A tyrosine set between two cysteines, in a loop near the N-terminus, is the most distinctive residue of the site examined here on a YgiT-type zinc finger protein from a Candidatus Woesearchaeota archaeon. The binder was an antibody Fv. Every gain, loss and unchanged result below, like every structure, was calculated rather than measured.

Target sequence, possibly one domain of the protein: MKKCYICGKGELKKKIIPYKLYGIEVGKYKGEKCTKCGEVFYSEEEVDRMTKRVKELGLWGLETKTKVTKVGNSLDIRINKKIVEFLNIKQGEEVTIYPESKGKLVITI

Starting design: VH: QVQLVESGGGVVKPGGSLRVSCVVSGFPFFLFVMHWVRQAPGKGLEWVSSIGKNPDYTNYAESVKGRFTISRDNAKNSLYLQMNSLRAEDTAVYYCARELVRSSSGGAKMPWGQGTLVTVSS VL: QAVVTQPPSVSGAPGQRVIISCTGSGSNIEARRAVHWYQQLPGTAPKLLIYGNNNRASGVPDRFSGSKSGTSASLAITGLQAEDEADYYCQSFESSTILVFGGGTKLTVL

Predicted starting complex, target first:
Amino acid sequence: MKKCYICGKGELKKKIIPYKLYGIEVGKYKGEKCTKCGEVFYSEEEVDRMTKRVKELGLWGLETKTKVTKVGNSLDIRINKKIVEFLNIKQGEEVTIYPESKGKLVITI
Amino acid sequence: QVQLVESGGGVVKPGGSLRVSCVVSGFPFFLFVMHWVRQAPGKGLEWVSSIGKNPDYTNYAESVKGRFTISRDNAKNSLYLQMNSLRAEDTAVYYCARELVRSSSGGAKMPWGQGTLVTVSS
Amino acid sequence: QAVVTQPPSVSGAPGQRVIISCTGSGSNIEARRAVHWYQQLPGTAPKLLIYGNNNRASGVPDRFSGSKSGTSASLAITGLQAEDEADYYCQSFESSTILVFGGGTKLTVL
């Protein structure tokens, strides 16, 4: 029975661990979880499987850069195709927009 | 193929600010604890700061607490260190490193970037 | 403040065995806290050698070994080779997000 590689106190127990990204179930993966500090360790092969699945689900690289454009008396931000597809946004759909902080804009769908 | 690439180092005056970045690829960044470790010229390794998985949990060496801020942007696969109120003793190569990952064939890997040099000088 | 201490230098002839110690004061290298070891060749980033006290990292030859007893950890190198000449660091944990490095040990191959 292996001891935790971080705290040195807990036991590492093999677990099948569900993983979510952006609220989407990516899958279940083999890991070792420490009974004391809760740290989870994955093998490189398991990490590769996670990476492949994240890409298959369209969750890889969702962040994009865009420029603010001017339309009439207002400014527009183009929503990238990957984000549109992920969120299933339709033309004409009403959204809520509010600032969360001086540097952060939130759009609720 | 795992890569960690630091950038943003340079020369800055005492009391100034600088942000260094680490862009990663080849692994799902959001799953891992990330570290900043620095090395002053001719000196040993010194831990600076770490950031946990999601939800994020941060810790700092006492020597930088209150002046440095670690952050991550999981969508950009990027780790940041905002350094304010810089002092001469902050002069160092700044490395980013990922926590270790075991191999099913035995062993483990803990990748480090090549480092970015920050020089604090008048 | 917690510290881990290494000798500043060690030396050995080719083929010999050397041991590099890592001794903790305070609580950061207790009987149960894990220790990692790193090799740093001149002009390069550190490379993980030993993790969790006694496990070899990928690609590390079995002539490198680690052990821990109480507040002391050791890196042993047998069959010493010229390319082993480097700086060696131990690293302990306070948590997954708080690391403590030793001051480093320069290994000279005679």

The prefixes H: and L: mark the binder's heavy and light chains, and unprefixed residues belong to the target. Numbering is sequential along each chain. Each variant was compared with its parent, the best design up to that point.

H:Arg102Pro changed CDR-H3 of the starting design, which had no reliable pose from which to read the arginine's contacts. For this variant, predicted affinity rose, and it became the parent. The proline packed against Tyr5, Phe41 and Tyr42 and formed a backbone-to-backbone hydrogen bond with Glu44. Its compact ring probably suited this aromatic patch better than a long, charged side chain, and may also have steadied the loop.

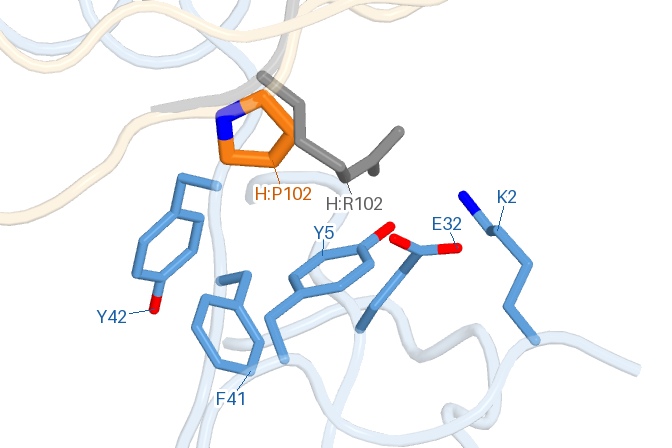
H:Arg102Pro is shown with Lys2, Tyr5, Glu32, Phe41 and Tyr42, with the old side chain in gray, the new one in orange and target residues in blue. Here and below, any dashes link polar atoms that lie close in one sampled model; the description keeps to bonds found in a majority of the models.

L:Tyr51Thr replaced a framework tyrosine that lay against Tyr5. Per the model, the change probably lowered affinity, and it was dropped. The complex no longer had a dependable pose. Threonine was likely too short to replace the contact between the two aromatic side chains.

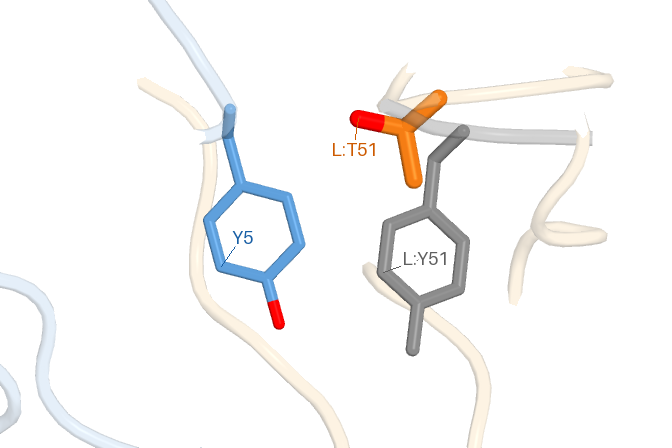
L:Tyr51Thr is shown with Tyr5.

H:Phe29Val/L:Ile98Thr altered residues in CDR-H1 and CDR-L3, neither in steady contact with the target. By the model's reckoning, this variant was a stronger binder than the parent, and both changes were kept. The new residues also stayed off the target, but H:Leu100 gained packing on Tyr5 and H:Val101 on Ser43, while H:Pro28 lost Val47. The benefit was presumably indirect and could not be assigned to either change.

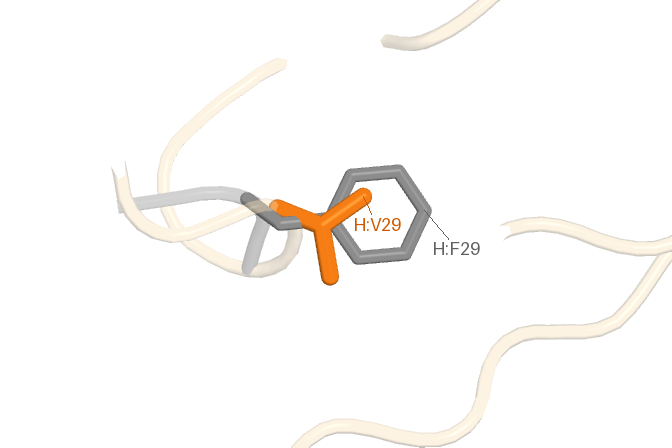
H:Phe29Val is shown, with no target residue near enough to draw.

L:Ala57Gly removed a methyl group from a CDR-L2 residue with no stable target contact. Predicted affinity stayed about level, and the parent was retained. The glycine made no lasting contact either, consistent with a position outside the interface.

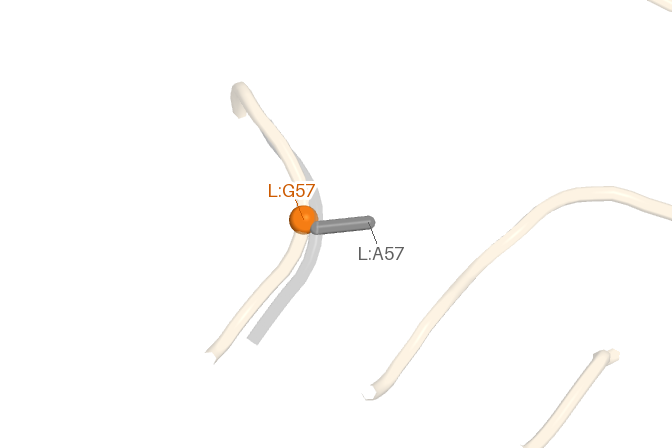
L:Ala57Gly is shown, with no target residue in range.

L:Ala34Pro changed a CDR-L1 alanine that packed on Tyr5 and Ile6 and shared a backbone hydrogen bond with Ile6. The model indicated a probable drop in affinity, and the change was discarded. Proline touched more of the target loop, from Tyr5 through Gly8, but the hydrogen bond disappeared, plausibly because proline has no amide hydrogen to donate. In CDR-H3, H:Leu100 lost Tyr5, and H:Pro102 lost both Tyr42 and its bond to Glu44. The wider packing apparently did not compensate.

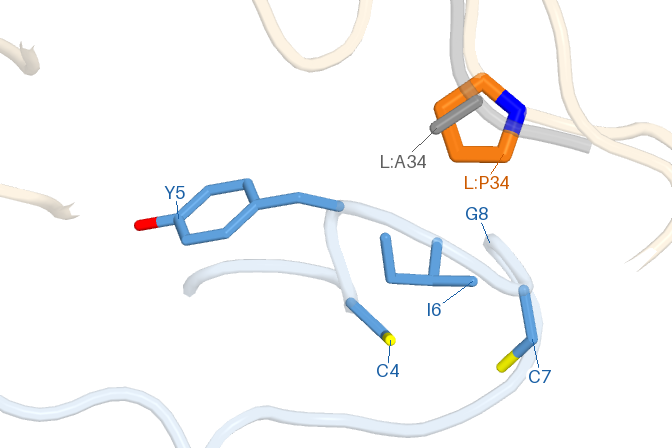
L:Ala34Pro is shown with Cys4, Tyr5, Ile6, Cys7 and Gly8.

L:Arg33Leu/L:Phe93Val replaced a CDR-L1 arginine resting on Cys7 and a CDR-L3 phenylalanine resting on Ile6. The variant was modelled as a far weaker binder than the parent and was rejected. The valine still packed on Ile6, but the leucine only grazed Ile6 and Cys7. H:Leu100 lost Tyr5 and H:Pro102 lost Tyr42, although H:Arg98 gained a salt bridge with Glu44. The smaller side chains may have loosened the hold on the cysteine loop, but their effects were not separated.

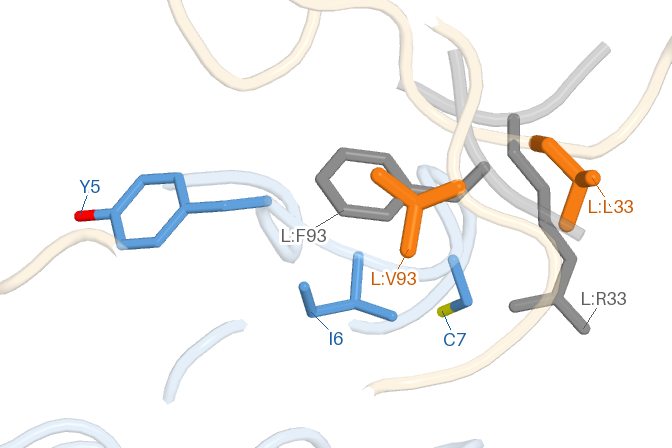
L:Arg33Leu/L:Phe93Val is shown with Tyr5, Ile6 and Cys7.

H:Pro28Leu changed a CDR-H1 proline that contacted Thr51 and Trp60. For this variant, computed affinity was essentially unchanged, so the parent stood. Leucine kept both contacts and reached Val54 on the target helix, while L:His36 lost its packing on Tyr5. The gain and loss may have offset each other.

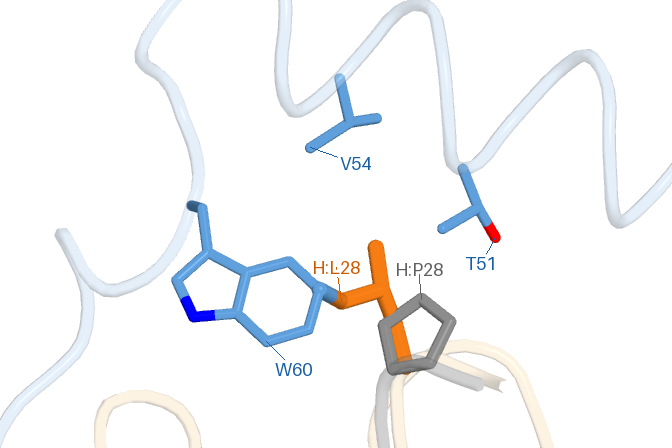
H:Pro28Leu is shown with Thr51, Val54 and Trp60.

H:Lys109Arg exchanged a CDR-H3 lysine that formed a salt bridge with Glu44. Per the model, this probably did not alter affinity, and it was not adopted. Arginine kept the positive charge but only brushed Glu44, and H:Tyr80 picked up a contact with Lys65. This particular salt bridge therefore seemed dispensable, at least with a basic residue still nearby.

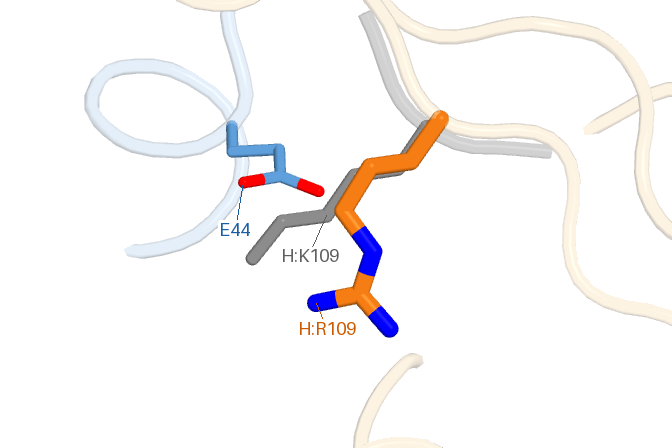
H:Lys109Arg is shown with Glu44.

H:Pro28Leu/L:Arg32Phe again replaced the proline lying on Thr51 and Trp60, together with a CDR-L1 arginine in marginal contact with Cys7. By the model's reckoning, the variant bound more strongly than the parent, and both changes were carried forward. The leucine packed on Thr51, Val54, Lys55 and Trp60, whereas the phenylalanine had no steady target contact. H:Val101 lost Ser43 and L:His36 lost Tyr5. Because the leucine alone had been neutral, the gain probably required L:Arg32Phe, by itself or in combination, although the contacts did not show why.

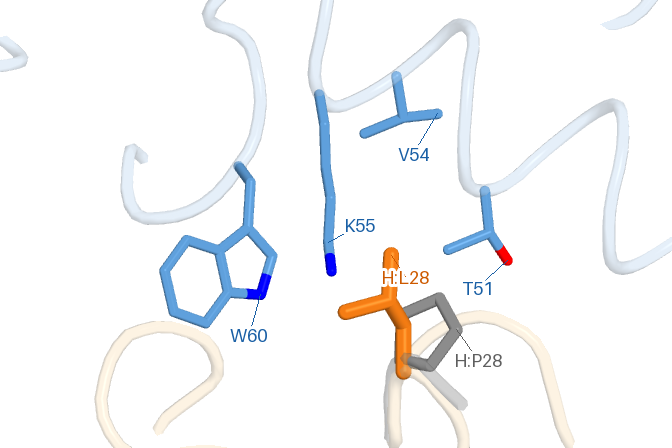
H:Pro28Leu is shown with Thr51, Val54, Lys55 and Trp60.

L:Ala57Gly was tested again in the new parent, where the alanine still lay clear of the target. Predicted affinity held about level, and the change was left out. The glycine made no steady contact, and H:Pro102 lost its packing on Tyr42 without evident cost.

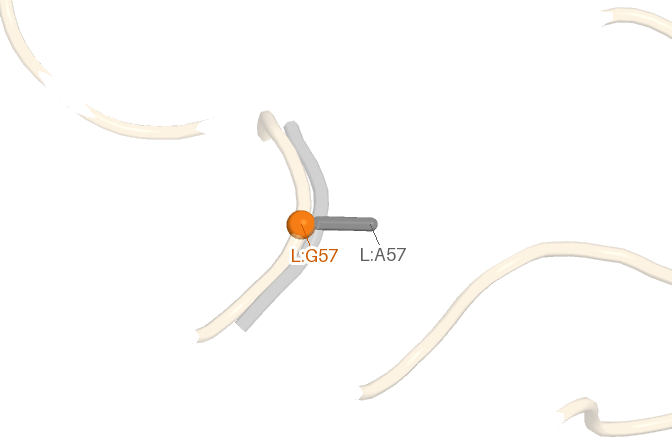
L:Ala57Gly is shown, with no target residue close enough to include.

H:Ser104Arg/L:Gly52Tyr replaced a CDR-H3 serine that hydrogen-bonded to Glu45, including through the backbone, and a CDR-L2 glycine that lightly touched Tyr5. According to the model, the pair probably lowered affinity sharply, and it was rejected. No reliable pose remained. Arginine might have complemented Glu45 in charge, but both changes put large side chains where small ones had sat close to the target. Crowding at either position was a possible cause.

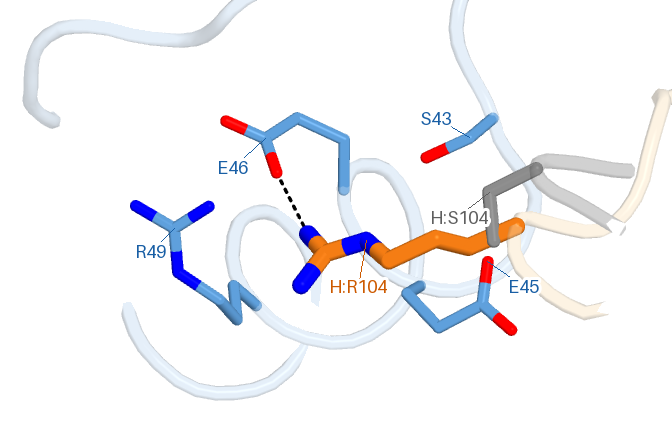
H:Ser104Arg is shown with Ser43, Glu45, Glu46 and Arg49.

H:Tyr57Asp changed a CDR-H2 tyrosine with no persistent target contact. The model rated this variant a stronger binder than the parent, which it replaced. The aspartate did not engage the target directly. Elsewhere, H:Arg72 gained a backbone hydrogen bond to Lys65 and L:Ser96 packed on Ile6, while H:Leu31 lost Tyr19. Added negative charge may have suited a region facing Lys65 and Lys104, or the loop may simply have settled differently.

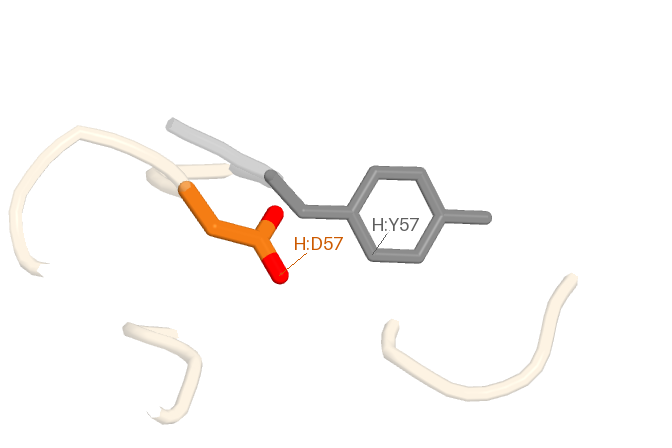
H:Tyr57Asp is shown, with no target residue within drawing distance.

H:Val101Pro replaced a CDR-H3 valine that packed on Glu44. For this variant, predicted affinity fell steeply, and the valine was retained. The proline only skimmed Tyr42 and Glu44. H:Leu28 shifted from Lys55 to Val54, H:Leu31 moved from Thr51 to Tyr19 and Met50, and H:Asp73 lost Lys65. A second proline directly before H:Pro102 probably constrained the loop unfavorably and displaced the heavy chain.

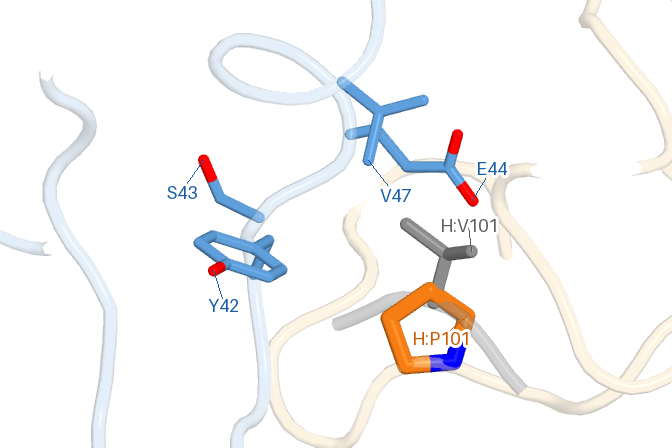
H:Val101Pro is shown with Tyr42, Ser43, Glu44 and Val47.

L:Asn55Leu changed a CDR-L2 asparagine at the fringe of Lys2 and Tyr5. Per the model, it probably left affinity unaltered, and it was not kept. Leucine packed on Tyr5, but H:Leu31 lost Thr51 and H:Asp73 lost Lys65. Extra hydrophobic contact at this edge of the site brought no apparent net benefit.

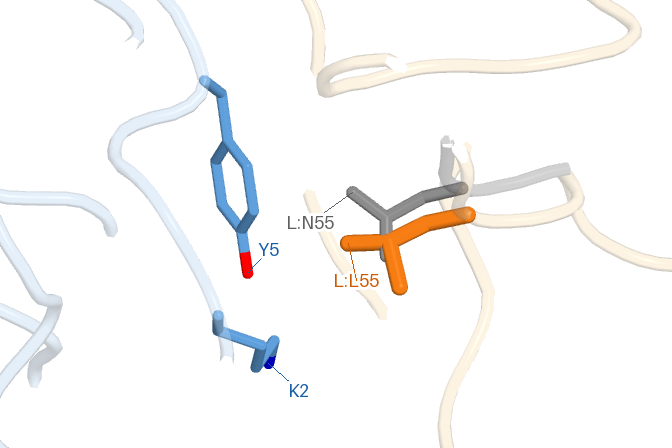
L:Asn55Leu is shown with Lys2 and Tyr5.

H:Asp56Arg/L:Ala34Gly replaced a CDR-H2 aspartate salt-bridged to Lys104, along with the alanine that packed on Tyr5 and Ile6 and bonded to the Ile6 backbone. By the model's reckoning, the variant was a much weaker binder than the parent, and it was discarded. It had no dependable pose. The charge reversal likely turned attraction to Lys104 into repulsion, while glycine removed a packing methyl group and added flexibility. Either change could have been responsible.

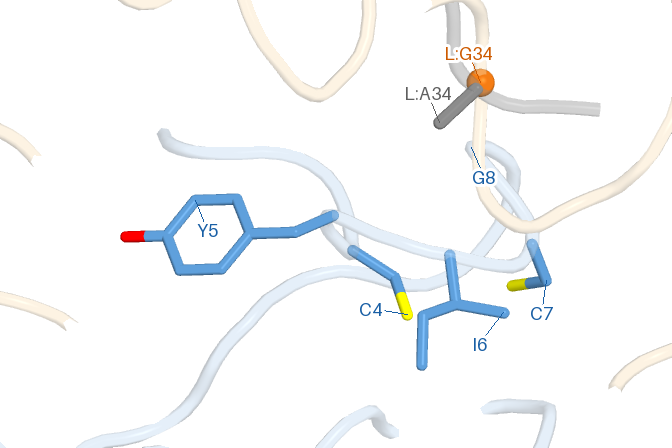
L:Ala34Gly is shown with Cys4, Tyr5, Ile6, Cys7 and Gly8, with the variant laid onto the parent's pose.

The best design overall carried H:Pro28Leu/H:Phe29Val/H:Tyr57Asp/H:Arg102Pro and L:Arg32Phe/L:Ile98Thr. It was predicted to bind far better than the starting design, with a confidently modelled interface.

Final design: VH: QVQLVESGGGVVKPGGSLRVSCVVSGFLVFLFVMHWVRQAPGKGLEWVSSIGKNPDDTNYAESVKGRFTISRDNAKNSLYLQMNSLRAEDTAVYYCARELVPSSSGGAKMPWGQGTLVTVSS VL: QAVVTQPPSVSGAPGQRVIISCTGSGSNIEAFRAVHWYQQLPGTAPKLLIYGNNNRASGVPDRFSGSKSGTSASLAITGLQAEDEADYYCQSFESSTTLVFGGGTKLTVL

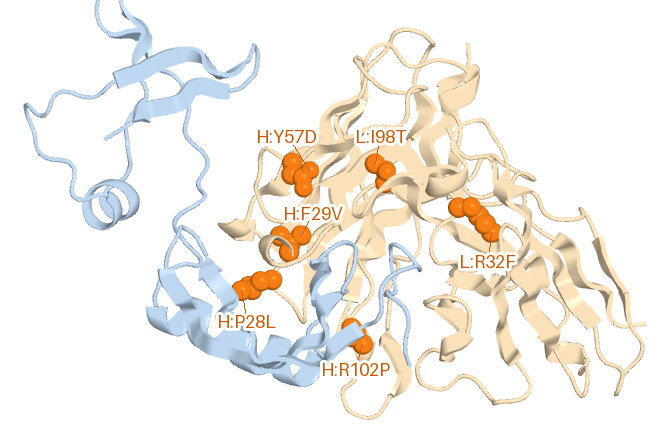
The whole final complex is shown with the target in pale blue, the binder in pale orange and side chains that differ from the start as orange spheres.

Taken together, the predictions favored a close hold on the cysteine loop. This came from an aromatic ring at L:51 against Tyr5, an alanine at L:34 bonded to the Ile6 backbone, and the long L:Arg33 and bulky L:Phe93 against Cys7 and Ile6. In CDR-H3 they favored proline at H:102 on Tyr5 and Tyr42, valine at H:101 on Glu44, and a small hydrogen-bonding residue at H:104 beside Glu45. Lysine and arginine served about equally at H:109.

Further along the target, the preferred design placed hydrophobic CDR-H1 residues on Leu21, Val47, Thr51, Lys55 and Trp60. It also matched charges, with H:Asp56 facing Lys104 and framework H:Arg72 facing Glu63, and benefited from an aspartate at H:57 just outside the interface. The predictions argued against proline at L:34 or H:101 and against shortening L:Tyr51. On the evidence of paired changes only, they also disfavored shrinking L:Arg33 and L:Phe93, enlarging H:Ser104 and L:Gly52, and combining a positive charge at H:56 with glycine at L:34.